# Nanobody swaps against a DUF1476 protein

The target is a DUF1476 domain-containing protein from Rhizobiaceae: MADFRDRKKAMEDQYFQDAERTLKLKSRHDRLLAKWIAGLIGRDDVAGYADEITDARFKGGGDAGVLSKALADLQAAGHSISEQDVAAKMREFTVEAAEQL

The starting nanobody, numbered sequentially like the target, is: QVQLVETGGGSVQAGDSLTLSCAASERTGRIAVMGWYRQVPGKEREPVAALYIDENTTNYADSVEGRFTISRDNAKNTMYLRMSSLKPEDTAVYYCAALRLGSGGSLSPYWGQGTQVTVSS

Predicted starting complex, target first:
Amino acid sequence: MADFRDRKKAMEDQYFQDAERTLKLKSRHDRLLAKWIAGLIGRDDVAGYADEITDARFKGGGDAGVLSKALADLQAAGHSISEQDVAAKMREFTVEAAEQL
Amino acid sequence: QVQLVETGGGSVQAGDSLTLSCAASERTGRIAVMGWYRQVPGKEREPVAALYIDENTTNYADSVEGRFTISRDNAKNTMYLRMSSLKPEDTAVYYCAALRLGSGGSLSPYWGQGTQVTVSS
């Protein structure tokens, strides 16, 4: 009984720990995506571009904001990559990010 | 860097409503989680509610679910906790908290200094 009560309390106190795990996954995904796009669009400042991708996540409602920015940047650089193809790359990078955690 | 300022605390009667505000002093682009904690003297600080910014989802402690609502005004960089049907057990110091995501994926927690809520029977 003490173990159950302690476990429940620990879960409630762990809001930031659970959020931290999720946020690290999303941050790693965004860095992987940014590296791929930076290579395609000729962006030398990969770390700065990764920050722009992550900013789009918080401005644009999560993955949807990231997808919209990624697609716009690729199209502005003359690439004919479809929204479906960008979404597929994002899924691949999500798996890769999770394997590193 | 990020300063959090709580306002809206005070003394009310059981059954009343009260809204707390938490204003962040600086840039809004990287705060990933905002939330409220509370502490009764002699007890550990406990979570009350959290708002996950990118997913726009919420989480509530069982003791306040259905009575408390967390929300955010993006334009003012301000978070709110609307507390209804207050009980004497809700008496505590309420703390605003935030988790900021920095460059390179670092996470930094920030805490406000607290606001007293007192609910009389």
């Amino acid at each position: 009984m003490a173990d159950f009560r302690d476990r429940k309390k620990a879960m409630e106190d762990q809001y930031f720990q659970d959020a931290e795990r999720t946020l690290k996954l999303k941050s790693r995904h965004d860095r992987l995506l940014a590296k791929w796009i930076a290579g395609l669009i000729g962006r030398d400042d990969v770390a700065g571009y990764a920050d722009e991708i992550t900013d789009a996540r918080f401005k644009g409602g999560g993955d949807a904001g990231v997808l919209s920015k990624a697609l716009a940047d690729l199209q502005a650089a003359g690439h004919s990559i479809s929204e479906q193809d960008v979404a597929a790359k994002m899924r691949e990078f999500t798996v890769e990010a999770a394997e590193q955690l | 860097q990020v300063q959090l300022v709580e306002t809206g605390g005070g003394s009310v009667q059981a059954g009343d409503s009260l809204t707390l505000s938490c204003a962040a002093s600086e840039r809004t682009g990287r705060i990933a989680v905002m939330g409220w904690y509370r502490q009764v003297p002699g007890k550990e600080r406990e979570p009350v509610a959290a708002l996950y910014i990118d997913e726009n989802t919420t989480n509530y402690a069982d003791s306040v679910e259905g009575r408390f609502t967390i929300s955010r005004d993006n334009a003012k960089n301000t978070m709110y906790l609307r507390m209804s049907s207050l009980k004497p057990e809700d008496t505590a110091v309420y703390y605003c908290a935030a988790l900021r995501l920095g460059s390179g994926g670092s996470l930094s927690p920030y805490w406000g200094q607290g606001t007293q809520v007192t609910v009389s029977s």

All structures and effects here are predictions from a structural model, plausible but never measured.

## The CDR loops around target D51 and F58

What does S103->H do in the binder's CDR3?

Predicted binding is about the same, so the starting design remains the baseline. Serine hydrogen-bonds to target D51. Histidine keeps that bond and also leans against D51, with no evident benefit.

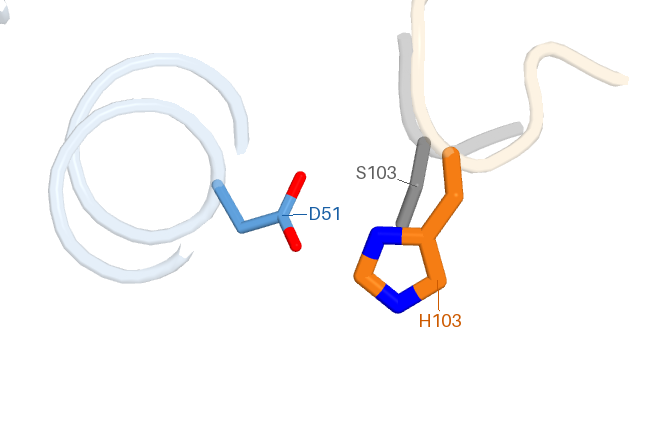
Binder S103->H beside target D51, with the old side chain gray, the new one orange and target residues blue. Each close-up shows one of several predicted models, with close polar atoms joined by dashes; a bond that most other predictions lack is treated as absent in the text.

How does the binder fare with A32->L, A50->I, D54->P and G105->D together?

This mutant is a poorer predicted binder and is dropped. In the baseline, A32 rests on target L23 and F58, A50 meets Y15, D54 pairs with K26 and R57, and G105 grazes S27 and R31. The mutant cannot be placed reliably, so no single swap can be blamed.

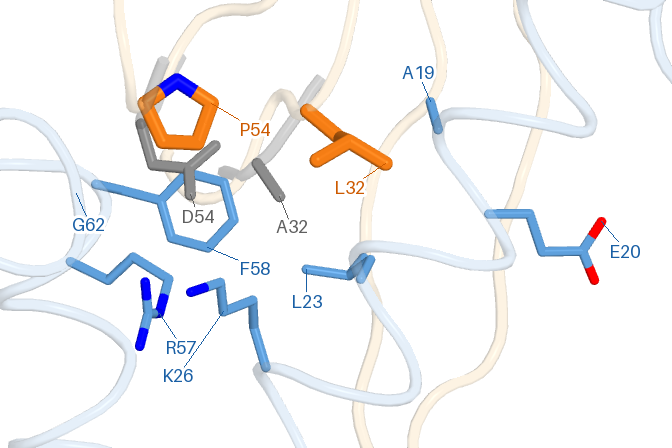
Binder D54->P and A32->L, with target residues including L23, K26, R57 and F58.

What about D54->P alone, in CDR2?

It makes a better predicted binder and becomes the baseline. Proline gives up aspartate's salt bridges to target K26 and R57 and its backbone hydrogen bond to G62, but stays against R57 and F58. Binder E55 also loses its bridge to K26, while binder R30 reaches F58. A rigid, nonpolar ring may suit this spot better than a charge. The previous loss thus seems to stem from the other swaps or the combination.

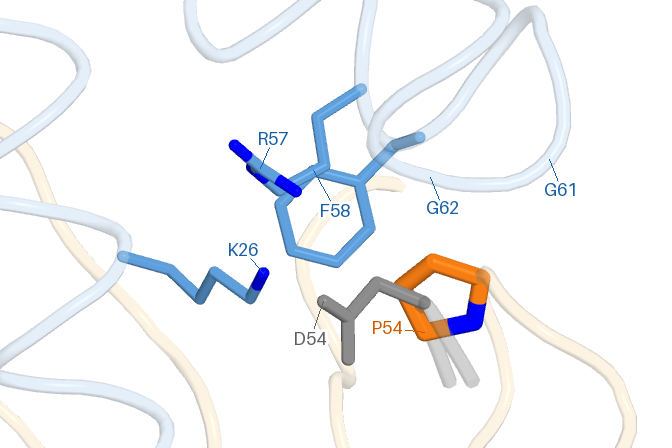
Binder D54->P near target K26, R57, F58, G61 and G62.

What happens with R30->G in CDR1?

The result is a far poorer predicted binder, with no dependable docking position. Arginine forms salt bridges with target D51 and D55 and lies along T54 and F58. Glycine can do none of this, which suggests that R30 is an anchor. It stays.

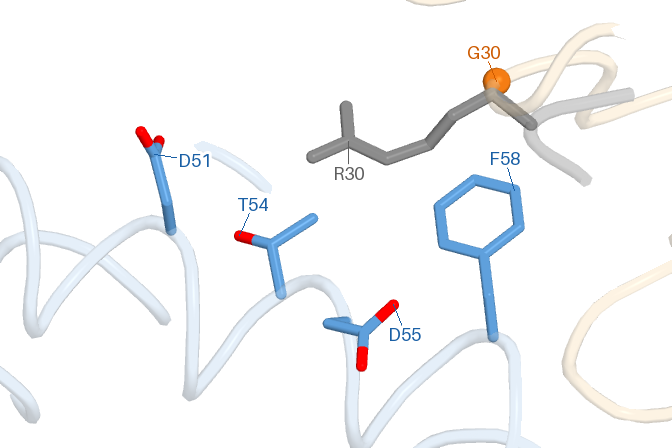
Binder R30->G facing target D51, T54, D55 and F58.

How do G29->R, R30->Q, L101->Y and G105->F work as a set?

They give a much poorer predicted binder and are discarded. The complex is too uncertain to show new contacts. Binder G29 and G105 only skim the target in the baseline, and L101 sits against target F58. Neutral glutamine cannot replace R30's salt bridges, a plausible cause, though the other swaps may contribute.

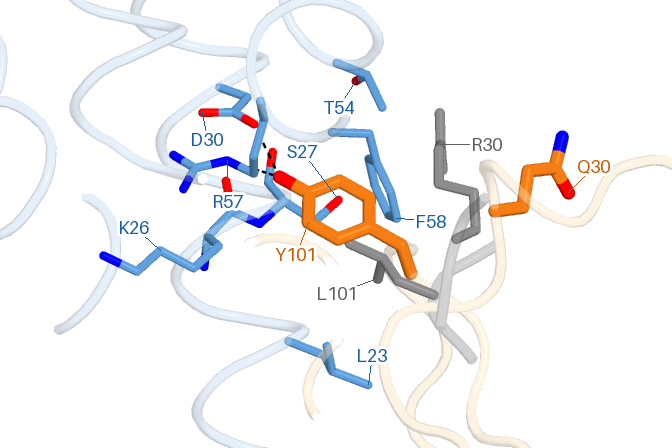
Binder L101->Y and R30->Q, with target residues including L23, T54, R57 and F58.

And R30->H with A32->I, E55->Y and A97->M?

This too is a far poorer predicted binder, leaving the baseline unchanged. No trustworthy arrangement emerges. Histidine is shorter than arginine and mostly uncharged, so it probably serves target D51 and D55 badly. The other swaps add bulk near target L23, G62 and F16, and their effects cannot be separated.

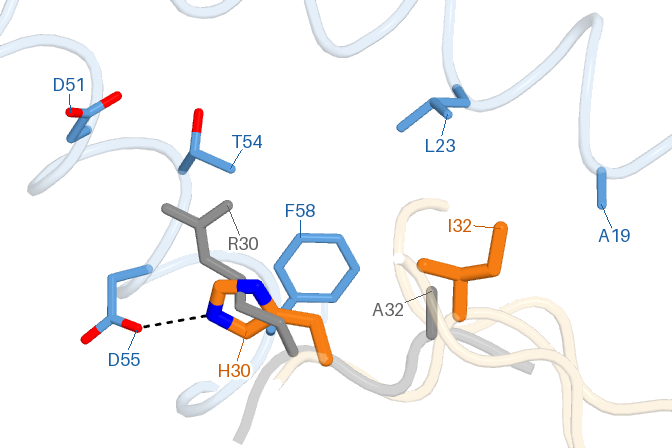
Binder R30->H and A32->I, with target residues including L23, D51, D55 and F58.

## The target helix from Y15 to S27

What comes of P109->K in the binder's CDR3?

The mutant is a better predicted binder and takes over as the baseline. Proline has no lasting contact here, whereas lysine forms a salt bridge with target E20. Binder L99 also shifts from target F16 to E20, L101 reaches S27, and R30 hydrogen-bonds to the D51 backbone. The gain could come from the new charge pair or from this wider resettling.

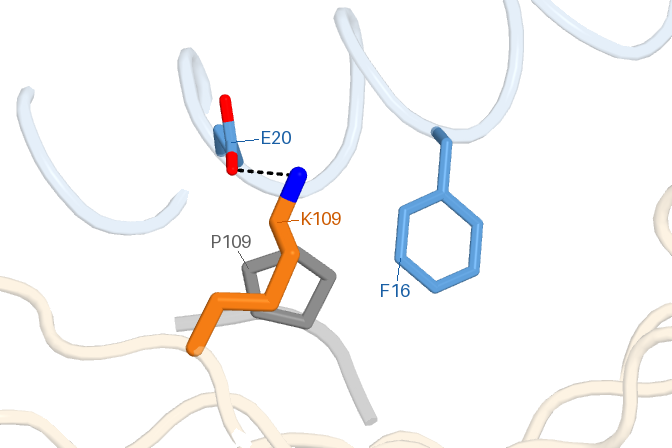
Binder P109->K near target F16 and E20.

What does N59->V do in CDR2?

It is neither a better nor a poorer predicted binder, and N59 is kept. Both side chains lie against target Y15, so a residue of similar size seems to serve whether polar or not.

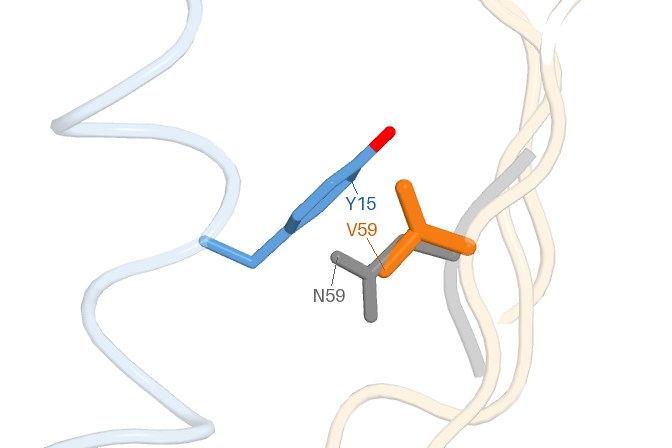
Binder N59->V beside target Y15.

How does L107->K play out in CDR3?

A poorer predicted binder results, so leucine stays. Leucine covers target L23 and neighbouring E20 and K24, while lysine keeps only L23 and forms no bridge to E20. A branched, uncharged side chain probably fits this stretch of helix better.

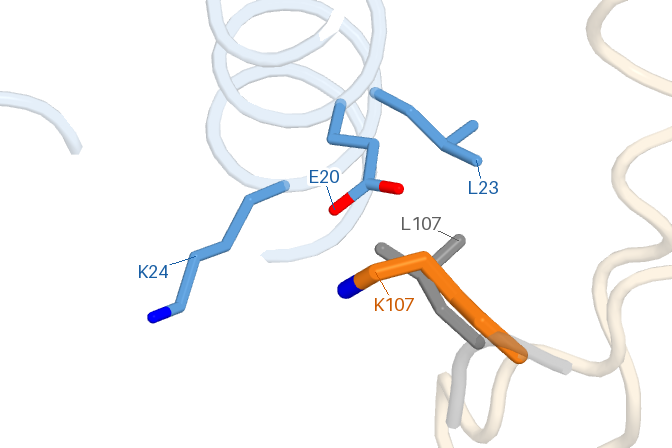
Binder L107->K against target E20, L23 and K24.

What about G105->P, in the same loop?

This swap also gives a poorer predicted binder and is left out. Glycine brushes target S27 and R31, but proline brushes only S27, and binder L101 loses its own contact with S27. The loop may need a backbone shape that proline cannot adopt.

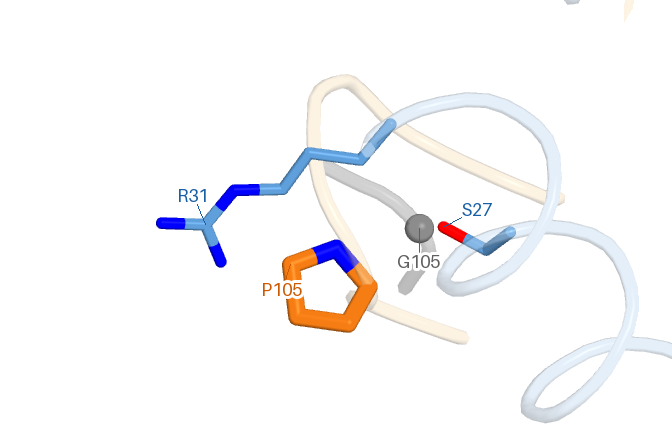
Binder G105->P near target S27 and R31.

## CDR1 and its neighbours

What is the joint effect of R30->L, I31->M, V33->Y and L107->E?

Together they make a far poorer predicted binder, and none is kept. Binder L30 still touches target F58 but loses arginine's hold on D51, T54 and D55. E107 brings a negative charge close to target E20, Y33 meets A19 where valine met L23, and M31 remains marginal. The lost salt bridges are a likely cause, though not an isolated one.

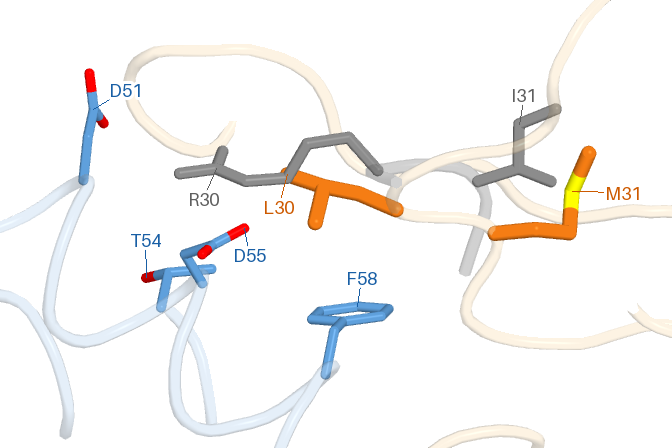
Binder R30->L and I31->M near target D51, T54, D55 and F58.

How does I31->T do by itself?

It is a poorer predicted binder, so I31 remains. Either residue only grazes target F58, and binder L101 even gains a contact with L23. The contacts do not explain the loss.

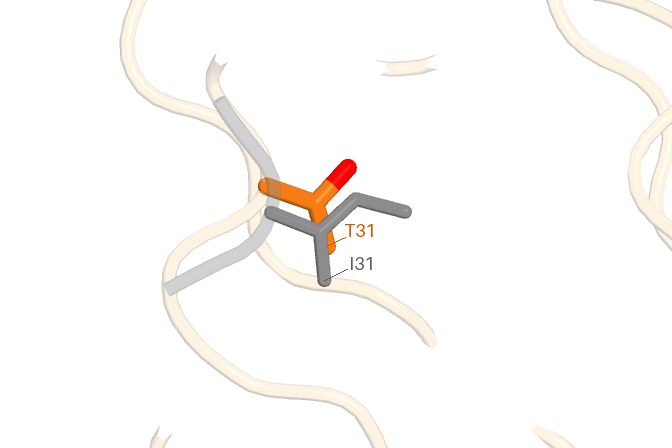
Binder I31->T, with no target residue close enough to be drawn.

What happens with N59->Y in CDR2?

The swap yields a poorer predicted binder and is set aside. Tyrosine keeps the contact with target Y15 and extends to A19, while binder A50 picks up F16. Since valine is tolerated here, the large ring may be too bulky despite the added contact.

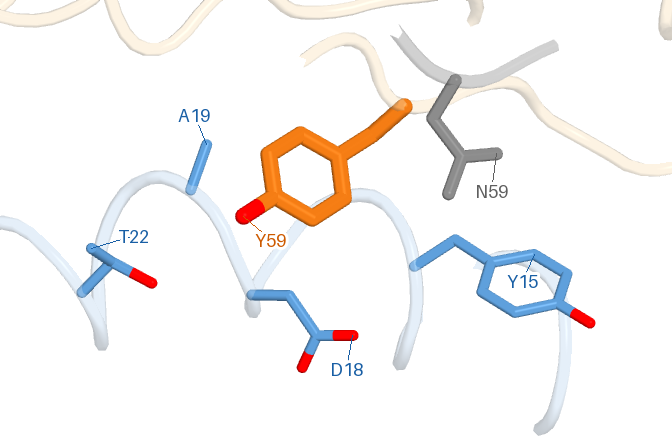
Binder N59->Y near target Y15, D18, A19 and T22.

## Across the binding face

What do G29->R, L99->Y, S103->H and K109->E do together?

They produce a better predicted binder, and all four enter the baseline. Binder Y99 lies over target A19 and L23, where leucine met E20 and L23. H103 bonds to and leans on D51, as it did when tried alone without benefit, and R29 finds no regular partner. Elsewhere, binder E55 hydrogen-bonds to the target's D63 backbone, and the backbone of binder G105 bonds to S27.

E109 replaces the salt bridge to target E20 with a like-charge approach, so that bridge appears dispensable. No single swap can take the credit.

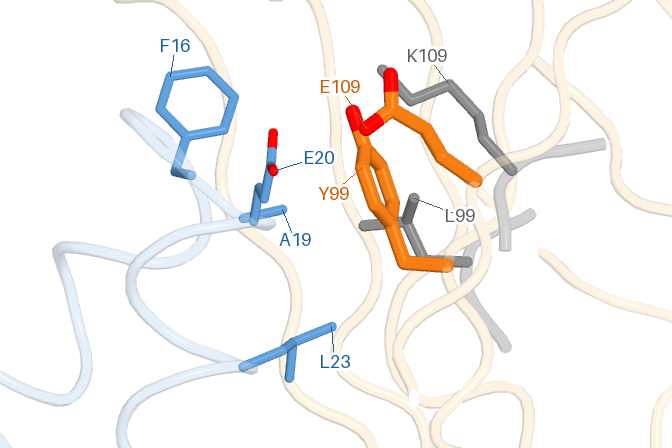
Binder L99->Y and K109->E near target F16, A19, E20 and L23.

How does E55->L fare in CDR2?

It leaves a far poorer predicted binder with no reliable placement, so E55 stays. Glutamate touches target G62 and hydrogen-bonds to the D63 backbone, despite sitting near that residue's negative charge. Leucine removes the repulsion but cannot make the bond, which seems to matter more.

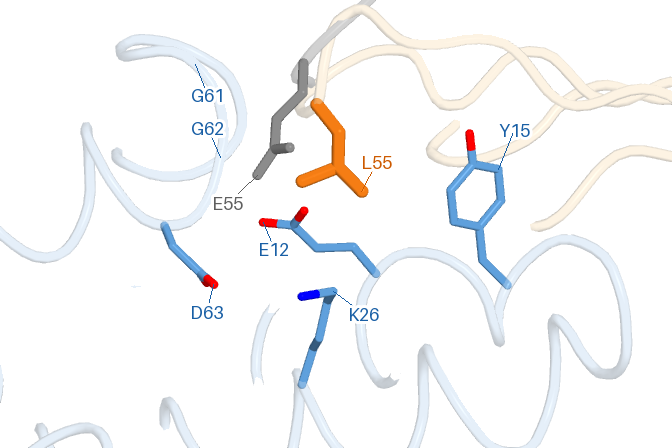
Binder E55->L laid onto the earlier design's pose, with target residues including K26, G61, G62 and D63.

What does I31->Q do in CDR1?

Like threonine, glutamine makes a poorer predicted binder and is not adopted. It skims target F58 just as isoleucine does, and binder N59 gains a hydrogen bond to the E12 backbone. The contacts again offer no explanation, though isoleucine may support the loop's own shape.

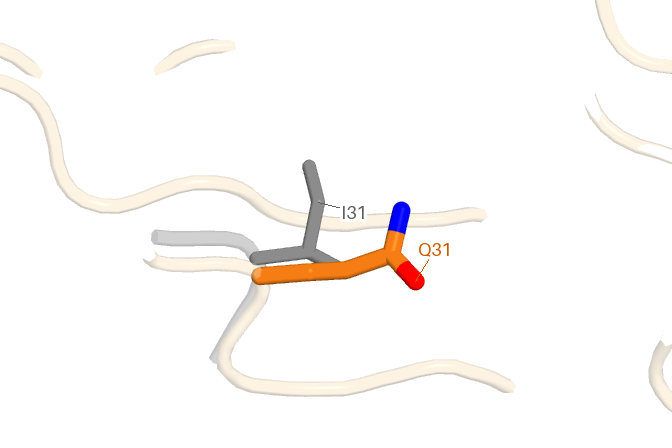
Binder I31->Q, with no target residue near enough to show.

What about R30->Y, I31->Y, Y52->M and G102->Y in combination?

The mutant is a much poorer predicted binder and is dropped. None of the new tyrosines holds a contact with the target, so R30's links to D51, T54, D55 and F58 vanish. Binder M52 touches target A19 and T22 instead of Y15 and K26, and binder E55 loses its bond to D63. This fits the earlier losses at position 30, although the swaps cannot be told apart.

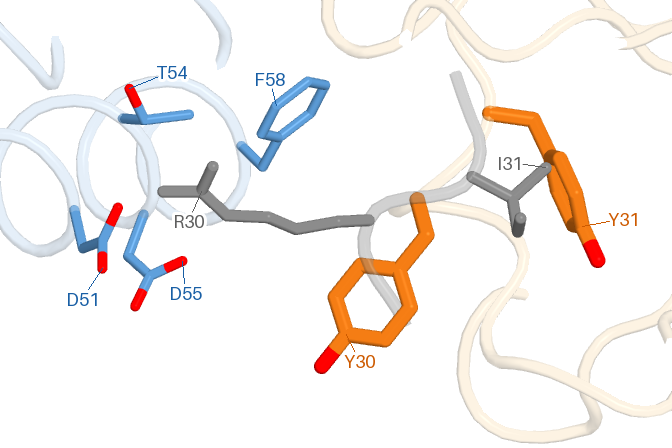
Binder R30->Y and I31->Y near target D51, T54, D55 and F58.

What is the effect of A50->Y in CDR2?

It gives a poorer predicted binder, and alanine is retained. Tyrosine keeps alanine's contact with target F16, reaches A19 and hydrogen-bonds to T22. These additions do not account for a loss, but the ring may crowd a space suited to a small residue.

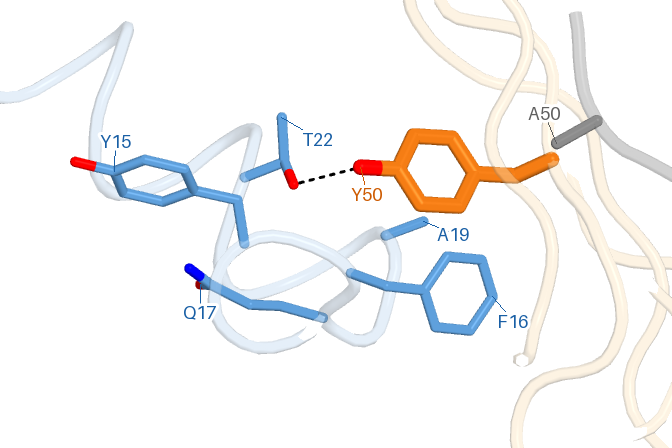
Binder A50->Y near target Y15, F16, Q17, A19 and T22.

## The whole interface

The best design differs from the start by G29->R, D54->P, L99->Y, S103->H and P109->E. It is a far better predicted binder, with a confidently modelled interface.

Its sequence is: QVQLVETGGGSVQAGDSLTLSCAASERTRRIAVMGWYRQVPGKEREPVAALYIPENTTNYADSVEGRFTISRDNAKNTMYLRMSSLKPEDTAVYYCAAYRLGHGGSLSEYWGQGTQVTVSS

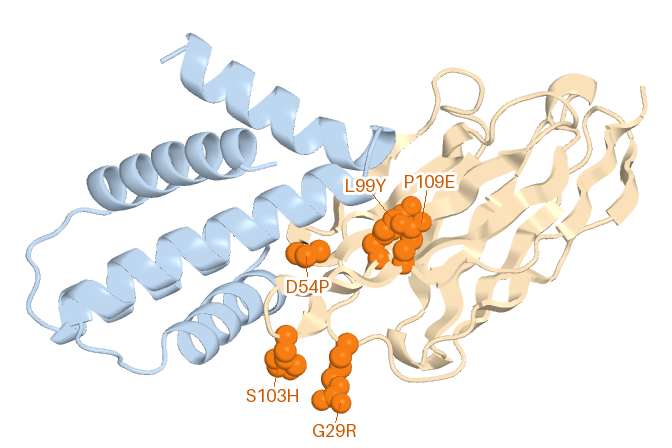
The final complex, with the target pale blue, the binder pale orange and side chains that differ from the start as orange spheres.

What does this target want from a binder?

The predictions favor arginine at binder position 30, reaching the acidic D51 and D55 patch and lying along T54 and F58. Every mutant lacking it is a far poorer predicted binder. In CDR2, they favor proline at 54 against target R57 and F58, and glutamate at 55 bonding to the D63 backbone.

The target's helical face of Y15, F16, A19 and L23 is covered largely by nonpolar and aromatic binder residues: A32, V33, A50, Y52, Y99, L101 and L107. Binder position 103 accepts serine or histidine as a hydrogen-bond partner for target D51, and position 109 need not pair with E20.

The predictions argue against tyrosine at binder positions 50 and 59, lysine at 107, proline at 105, leucine at 55 and polar replacements for I31. Extra contacts alone do not make a better predicted binder.